Scientist: This site on a carbonic anhydrase from Pseudomonadota mixes greasy side chains with charged ones. How can a minibinder cover the former without stranding the latter away from water?

The target is: MKRLIEGFEQFRNEVFPAQREVFRKLAAGQSPSTMFITCADSRVMPELMFSAQPGELFVYRNIGNIVPPYAQHVSGVVAAIEYAVKVLKVKHIVICGHSDCGAMKALQHPELVHDMPSVAAWMMHADVARYVVQQNGPGLHGSEGLRRLTEENVVGQLENLRTLPTVAAALASGQLRIHGWVYDIEHAGLKAFDAQHGRFVQIESGSDDMPEATPHARFSMPTASAA

The starting binder is: SRFDRLLPYERMMRAMAVARISPAPPALADKFNILIAEIFSENPDASREELDRIFNERARKLFTPEERRQAREIWRRILR

This is the structural model for those sequences.
Amino acid sequence: MKRLIEGFEQFRNEVFPAQREVFRKLAAGQSPSTMFITCADSRVMPELMFSAQPGELFVYRNIGNIVPPYAQHVSGVVAAIEYAVKVLKVKHIVICGHSDCGAMKALQHPELVHDMPSVAAWMMHADVARYVVQQNGPGLHGSEGLRRLTEENVVGQLENLRTLPTVAAALASGQLRIHGWVYDIEHAGLKAFDAQHGRFVQIESGSDDMPEATPHARFSMPTASAA
Amino acid sequence: SRFDRLLPYERMMRAMAVARISPAPPALADKFNILIAEIFSENPDASREELDRIFNERARKLFTPEERRQAREIWRRILR
Repeated sequence: MKRLIEGFEQFRNEVFPAQREVFRKLAAGQSPSTMFITCADSRVMPELMFSAQPGELFVYRNIGNIVPPYAQHVSGVVAAIEYAVKVLKVKHIVICGHSDCGAMKALQHPELVHDMPSVAAWMMHADVARYVVQQNGPGLHGSEGLRRLTEENVVGQLENLRTLPTVAAALASGQLRIHGWVYDIEHAGLKAFDAQHGRFVQIESGSDDMPEATPHARFSMPTASAA
Repeated sequence: SRFDRLLPYERMMRAMAVARISPAPPALADKFNILIAEIFSENPDASREELDRIFNERARKLFTPEERRQAREIWRRILR
């Protein structure tokens, strides 16, 4: 606990004065252009990763970077999305997974959450990824299974996101674009879902056109591995 | 029969999974995913027969005749 208090003193004495005008403007409100949904994993730090100024990102974090599909009951992430789109009028929503996600490991090994009923129930919203990898992928095991689960989960959460009425309307009007990313913790790598080609591609510096998740389901999905 | 043994939240998961691996034009896929999310969230306790009736009623309004044939094929796989 002492370390956090010392960190705040350093922020107040060194960081805040260097950004005083940014914070002065923010005192009246925020206007981020991007909502960033990612994992609660302590190794994922969106503001640091993107050198974001205060107020640039509207960040939401949960276990497994999950967005439940439309339902009568509202989760915290769904409420945050509605606020971001209707009130803040963000132009982008990013769903960003990462290379060493405990939630994806729990899909590989359900026994890891056996005694955690709330986590297990939450993970049901990511179970689509497990199903897809088992039917059309390399299987669940090992590092390749983990990679595929991580990617399929991000795609599945983008599809769930599109089922939310506020998001669907904003996509249809052209107000909003959505993106699926995966962050590689070890190598500082970032890849984006290219829905046209049905795969993740590395994000390269200097590109003006980022691949974006399209609204359609994947075409020509591999079926040979299902035999 | 397999569908009948699923818990309500498992039905939504299965529906989204089957839809994702089923080839479909983008416009159809978007409308379909929204429709099944609405049907399952609004009718967690409905029988397979009730869900089929609801789907067919809403699909008639939402899809063109061409889209409806494709949507019905995916829907049959979901209920299997």

Colleague: All structures and binding effects here are calculated, and only experiments could confirm them. Each mutant is built on the best binder so far, the reference, and compared with it.

Scientist: What does Y9->F/R20->S/P26->Q/A37->M do to the binder?

Colleague: Positions 9 and 20 lie in its first helix, 26 and 37 in its second. The start has no reliable placement, so their contacts are unknown. The mutant is predicted to bind more weakly, and also lacks a dependable pose.

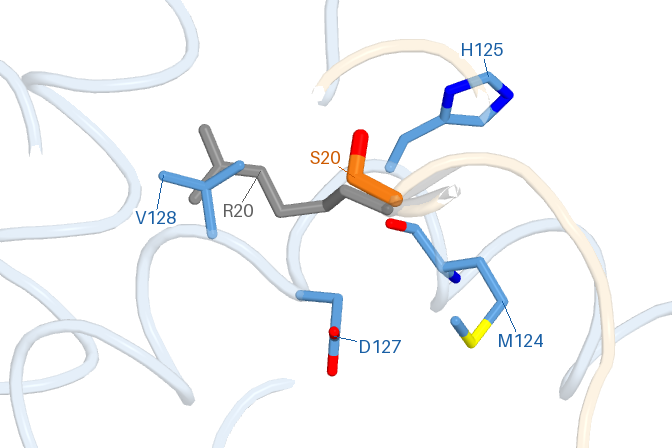
R20->S near target M124, H125, D127 and V128, with the old binder overlaid on the new pose, old side chain gray, new orange and target blue. Only one of the repeated predictions is pictured each time, with dashes for its possible hydrogen bonds; the text counts only contacts that most of the models share.

Scientist: And R20->V/I21->L, neighbors in the first helix?

Colleague: This is expected to be a weaker binder than the start. It gives up a positive charge, but no trustworthy contacts explain the result.

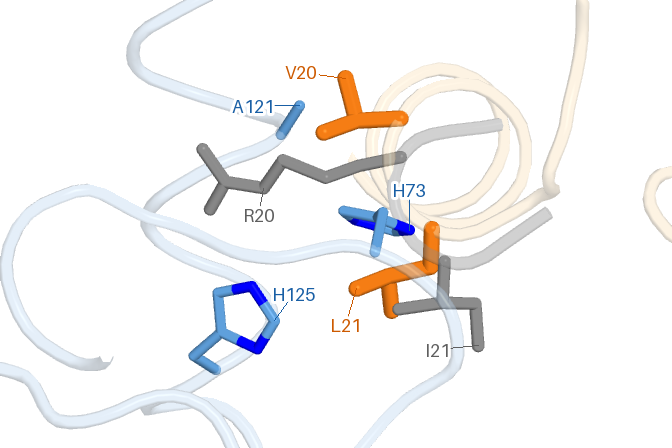
R20->V/I21->L, overlaid near target H73, A121 and H125.

Scientist: What about P26->V/D30->M in the second helix?

Colleague: By the model, binding is less likely. The added hydrophobic surface still leaves the placement unsettled.

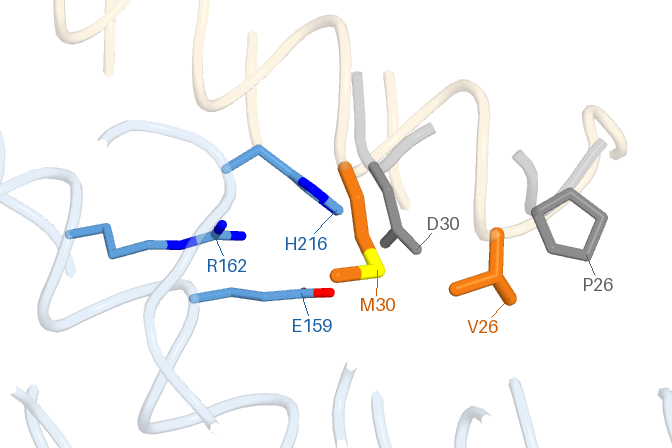
P26->V/D30->M, overlaid near target E159, R162 and H216.

Scientist: M16->R/S41->T adds a charge to the first helix and a methyl group to the second. What follows?

Colleague: Weaker predicted binding, with no reliable structure to say why. The start remains the reference.

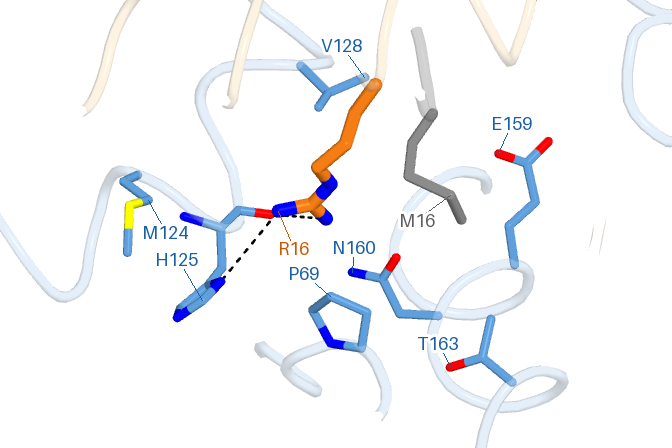
M16->R among target residues including M124, V128, E159 and N160.

Scientist: How does Y9->I/P26->F fare, with one mutation in each helix?

Colleague: It is predicted to bind more tightly and becomes the reference. A credible pose emerges: binder I9 rests against target M124 and H125, and binder F26 against target R162 and the stretch from T214 to A217. Each helix plausibly gains a hydrophobic anchor, though their contributions cannot be separated.

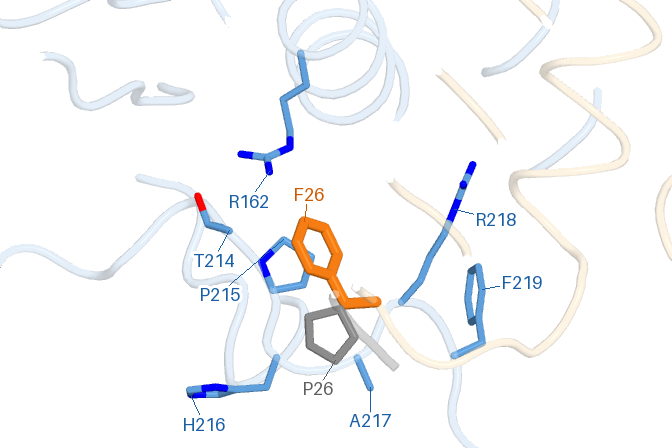
P26->F with target R162 and T214 through F219.

Scientist: What happens with I9->K/D30->Y?

Colleague: Binder I9 touches target M124 and H125, while D30 forms a salt bridge with target R162. Predicted binding is far weaker, and the pose becomes uncertain. Charging a greasy contact, removing the bridge, or both may be responsible.

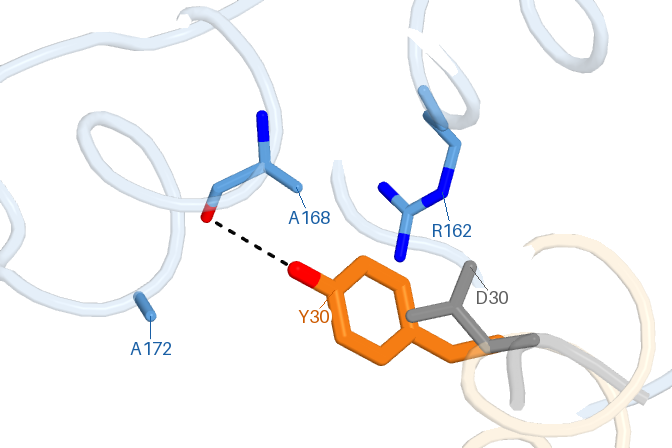
D30->Y with target R162, A168 and A172.

Scientist: And R20->I/F26->L?

Colleague: Binder R20 lies along target V128, V132 and V155, pairs with target E152 and E159, and hydrogen-bonds to the E152 backbone. F26 covers the patch around target P215. The model makes this mutant far less likely to bind, with no clear placement. Isoleucine cannot reproduce arginine's polar bonds, and leucine offers less surface than the ring; either could matter.

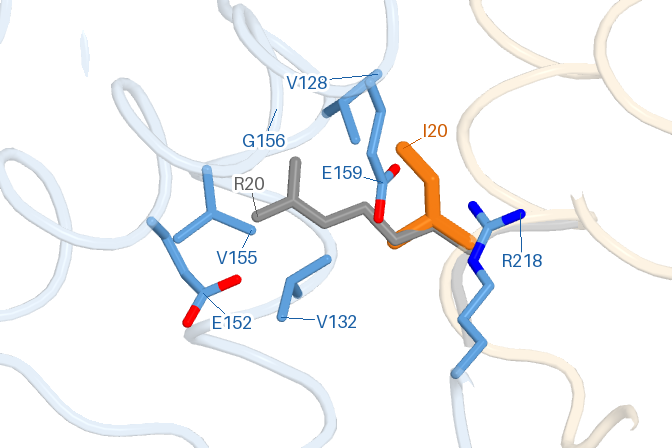
R20->I, overlaid on the earlier pose near target V128, V132, E152 and E159.

Scientist: What of A19->L/R20->Q, which keeps position 20 polar?

Colleague: Binder A19 grazes target R218, and R20 bridges the two target glutamates. A much weaker binder is expected, without a settled pose. Glutamine is shorter and neutral, so polarity alone may not suffice, although the added leucine could also interfere.

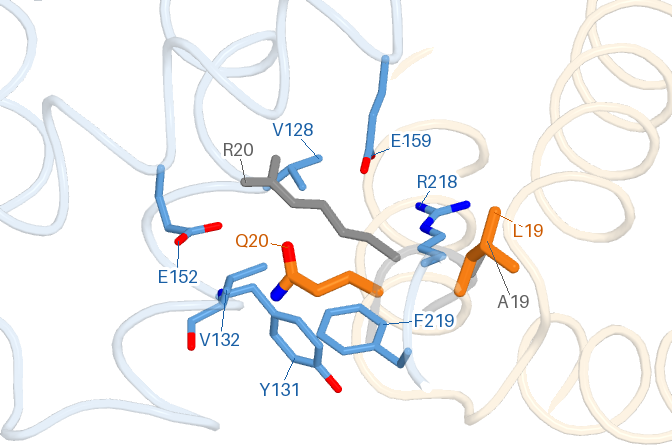
A19->L/R20->Q, overlaid on the earlier pose near target E152, E159 and R218.

Scientist: How about I21->L/A24->V?

Colleague: Binder I21 contacts target Y131 and V132, and A24, in the loop between the helices, just reaches target R218. Tighter binding is predicted, so both mutations carry forward. L21 now meets target V132 and Q135, and V24 sits against target R218, while binder R20 loses some packing with target E152. The reshaped hydrophobic side chains may fit more snugly.

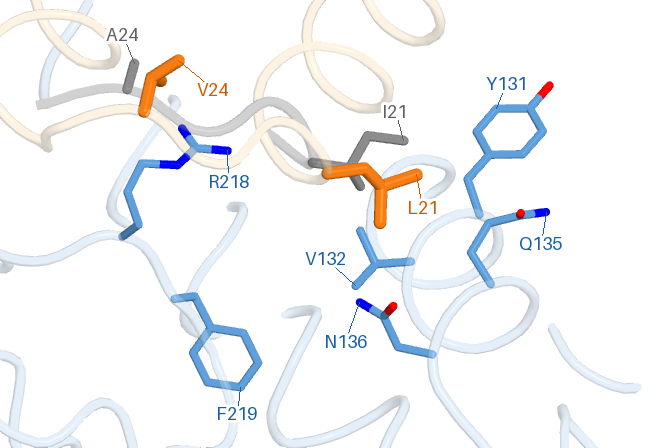
I21->L/A24->V with target Y131, V132, Q135 and R218.

Scientist: What does I9->M/F26->L give?

Colleague: Binder I9 still meets target M124 and H125, and F26 meets target R162 and P215 through A217. This mutant is predicted to bind far more weakly and cannot be placed reliably. Both replacements are hydrophobic, suggesting that shape matters at one or both positions.

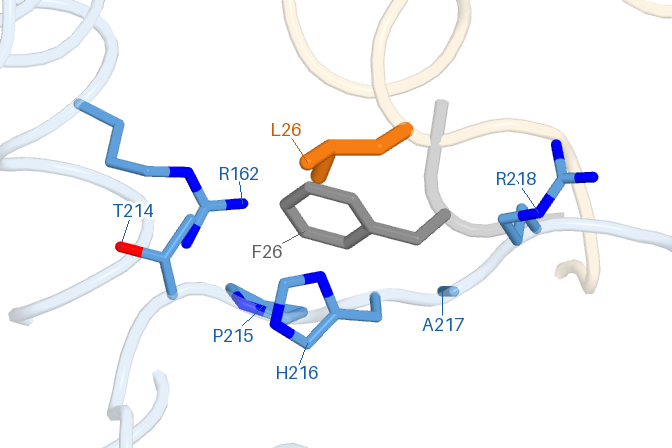
F26->L with target R162 and T214 through R218.

Scientist: And S22->N/E42->M?

Colleague: Binder S22, in the loop, brushes target R218; E42, in the second helix, brushes target Q72. Binding becomes much less likely by the model, and the pose is uncertain. Such faint contacts do not explain the drop.

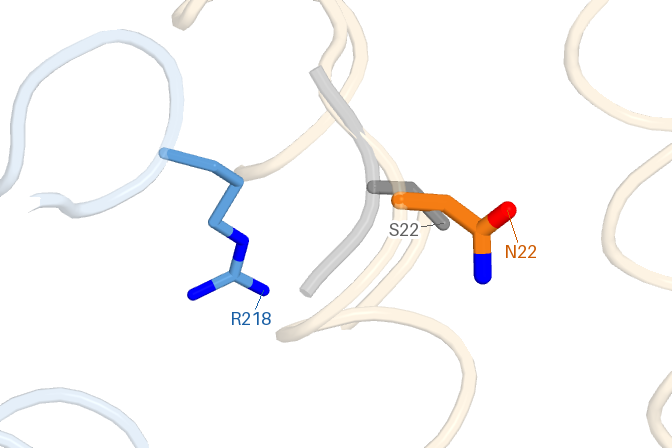
S22->N beside target R218.

Scientist: What comes of M13->I/P25->T/A29->R/E42->F?

Colleague: Binder M13, in the first helix, contacts target P69, M124, H125, D127 and V128. Loop residue P25 skims target R218, second-helix A29 leans on it, and E42 skims target Q72. The mutant is expected to be a stronger binder and becomes the reference. I13 keeps only target M124, T25 has no persistent partner, and F42 grazes target Y70. R29 forms a salt bridge with target E159. Binder S41 gains a hydrogen bond to the target Y70 backbone, while the binder A19 backbone loses one to target R218. The new polar bonds may outweigh the losses, but no mutation is tested alone.

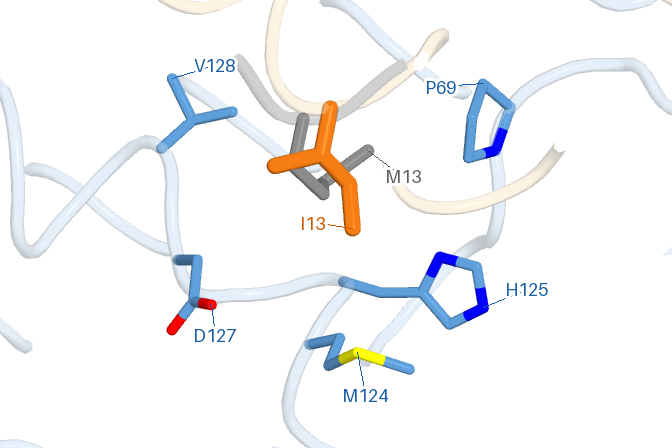
M13->I with target P69, M124, H125, D127 and V128.

Scientist: What about R5->G/S22->T, both in binder loops?

Colleague: Neither old residue holds a steady contact in the reference. The model finds binding more likely, and both mutations are kept. G5 stays unengaged, and T22 lightly touches target T223 and A224. Binder I13 gains target Y131, while R29 loses its bridge to target E159, so that bridge seems dispensable. The contacts offer no clear cause for the gain.

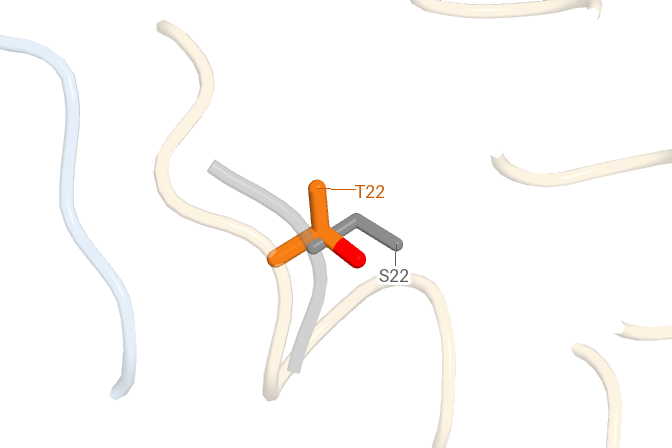
S22->T, with no target residue near enough to draw.

Scientist: And I9->T/E10->L in the first helix?

Colleague: Both old residues lie against target M124, with I9 also on target H125. The prediction is much weaker binding. L10 retains its contact and binder R29 regains its bridge, but T9 only skims its two partners. A smaller, polar threonine probably covers this patch poorly, though losing the glutamate may contribute.

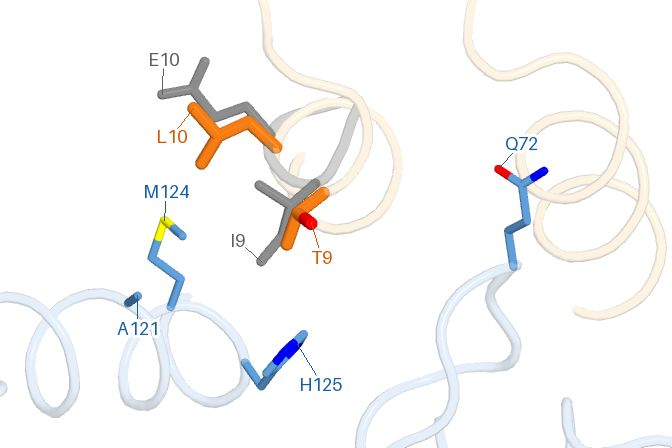
I9->T/E10->L with target Q72, A121, M124 and H125.

Scientist: How does P23->L/F26->V compare?

Colleague: Binder loop residue P23 grazes target P222 and A224, and F26 rests on target R162, T214 and P215. This is expected to be a far weaker binder. The pose shifts, L23 finds no steady partner, and V26 keeps only target P215. Binder A37 leaves target T163, although binder R29 and D30 gain contacts with target E159 and R162, respectively. Valine may be too small for the patch, and removing proline may loosen the loop.

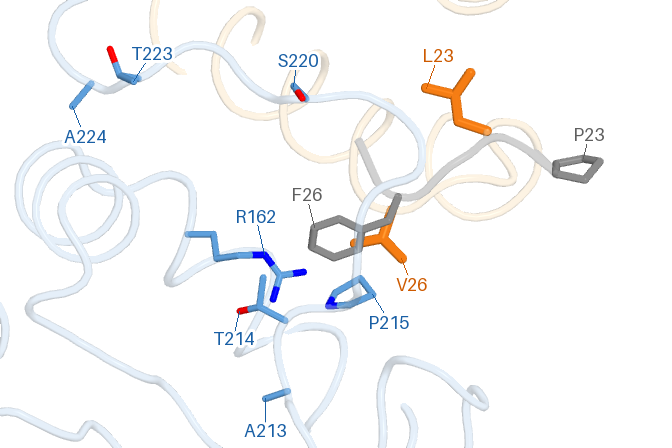
P23->L/F26->V with target R162, T214, P215 and A224.

Scientist: What happens with T25->P/S41->T?

Colleague: Binder T25 just reaches target P222, and S41 nestles against target Y70 and A71. By the model, the mutant is far less likely to bind, and its placement is unclear. Earlier references accommodate P25, so crowding by the methyl of T41 is a plausible, unproven cause.

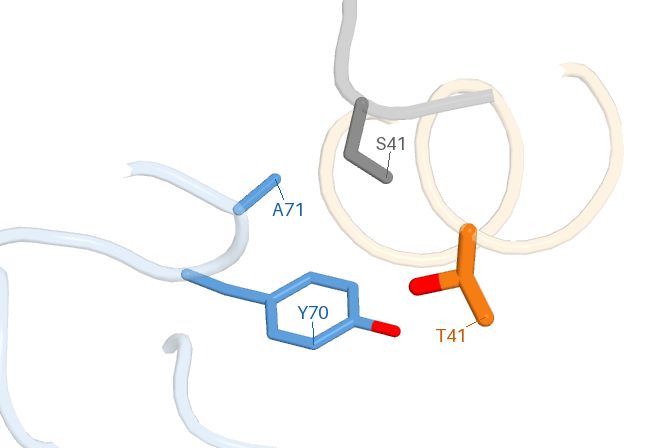
S41->T, overlaid on the earlier pose beside target Y70 and A71.

Scientist: And E10->Q/D30->G?

Colleague: Binder E10 contacts target M124, while D30 now only brushes target R162. It is predicted to bind more weakly. Q10 hardly reaches target M124, and G30 grazes target E159 and R162. Binder F26 gains target A213 and a backbone hydrogen bond to target R162. Binder R20 gains target V155 but loses its bridge to target E159, and binder S41 loses target A71. Those losses, or glycine's tendency to destabilize helices, may outweigh the gains.

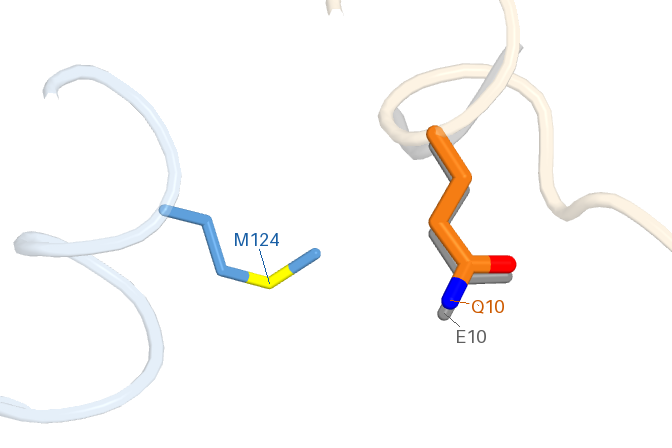
E10->Q beside target M124.

Scientist: What does R20->W/A37->M do?

Colleague: Binder R20 bridges target E152 and E159, and A37 sits against target T163. Much weaker binding is predicted, with no dependable pose. Tryptophan cannot form those salt bridges, and methionine may crowd a close contact.

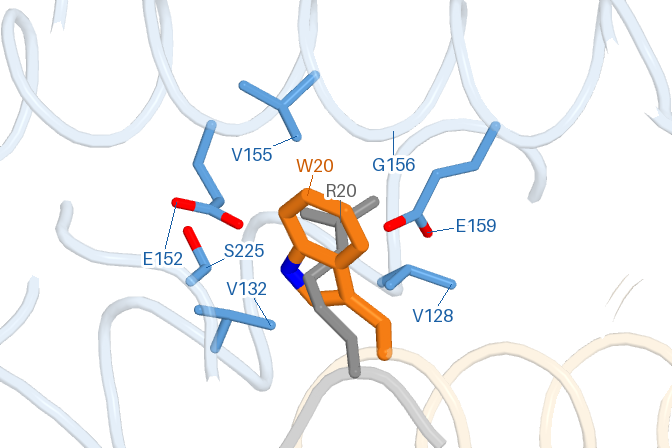
R20->W, overlaid on the earlier pose near target V132, E152, V155 and E159.

Scientist: Which design is best overall?

Colleague: The reference combining R5->G/Y9->I/M13->I/I21->L/S22->T/A24->V/P25->T/P26->F/A29->R/E42->F. It is expected to be a far stronger binder than the start, with a confidently modelled interface.

Its sequence is: SRFDGLLPIERMIRAMAVARLTPVTFALRDKFNILIAEIFSFNPDASREELDRIFNERARKLFTPEERRQAREIWRRILR

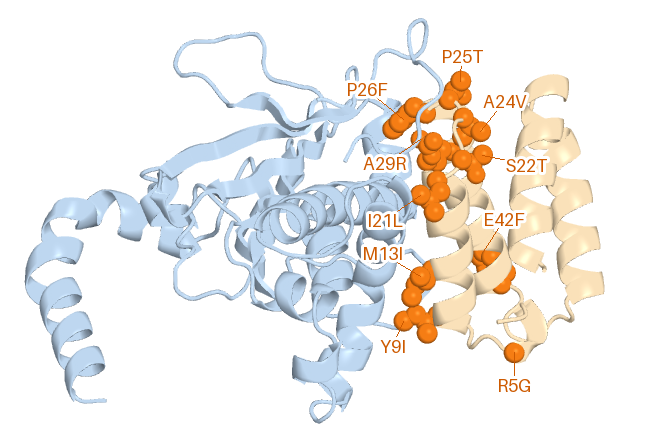
The final complex, with target pale blue, binder pale orange and side chains that differ from the start as orange spheres.

Scientist: So what does this target want from a binder?

Colleague: The predictions favor a hydrophobic face on the first helix: I9 on target M124 and H125, I13 and A17 by target Y131, and L21 on target V132 and Q135. Within that face, they favor a long, positive side chain, R20, reaching target E152 and E159. On the second helix, they favor aromatic F26 against target R162, T214 and P215, small A37 against target T163, and small S41 against target Y70 and A71.

They disfavor replacing binder R20, shrinking F26, putting polar or charged residues at position 9, or enlarging 37 and 41. Because every mutant changes several residues, each preference remains an inference.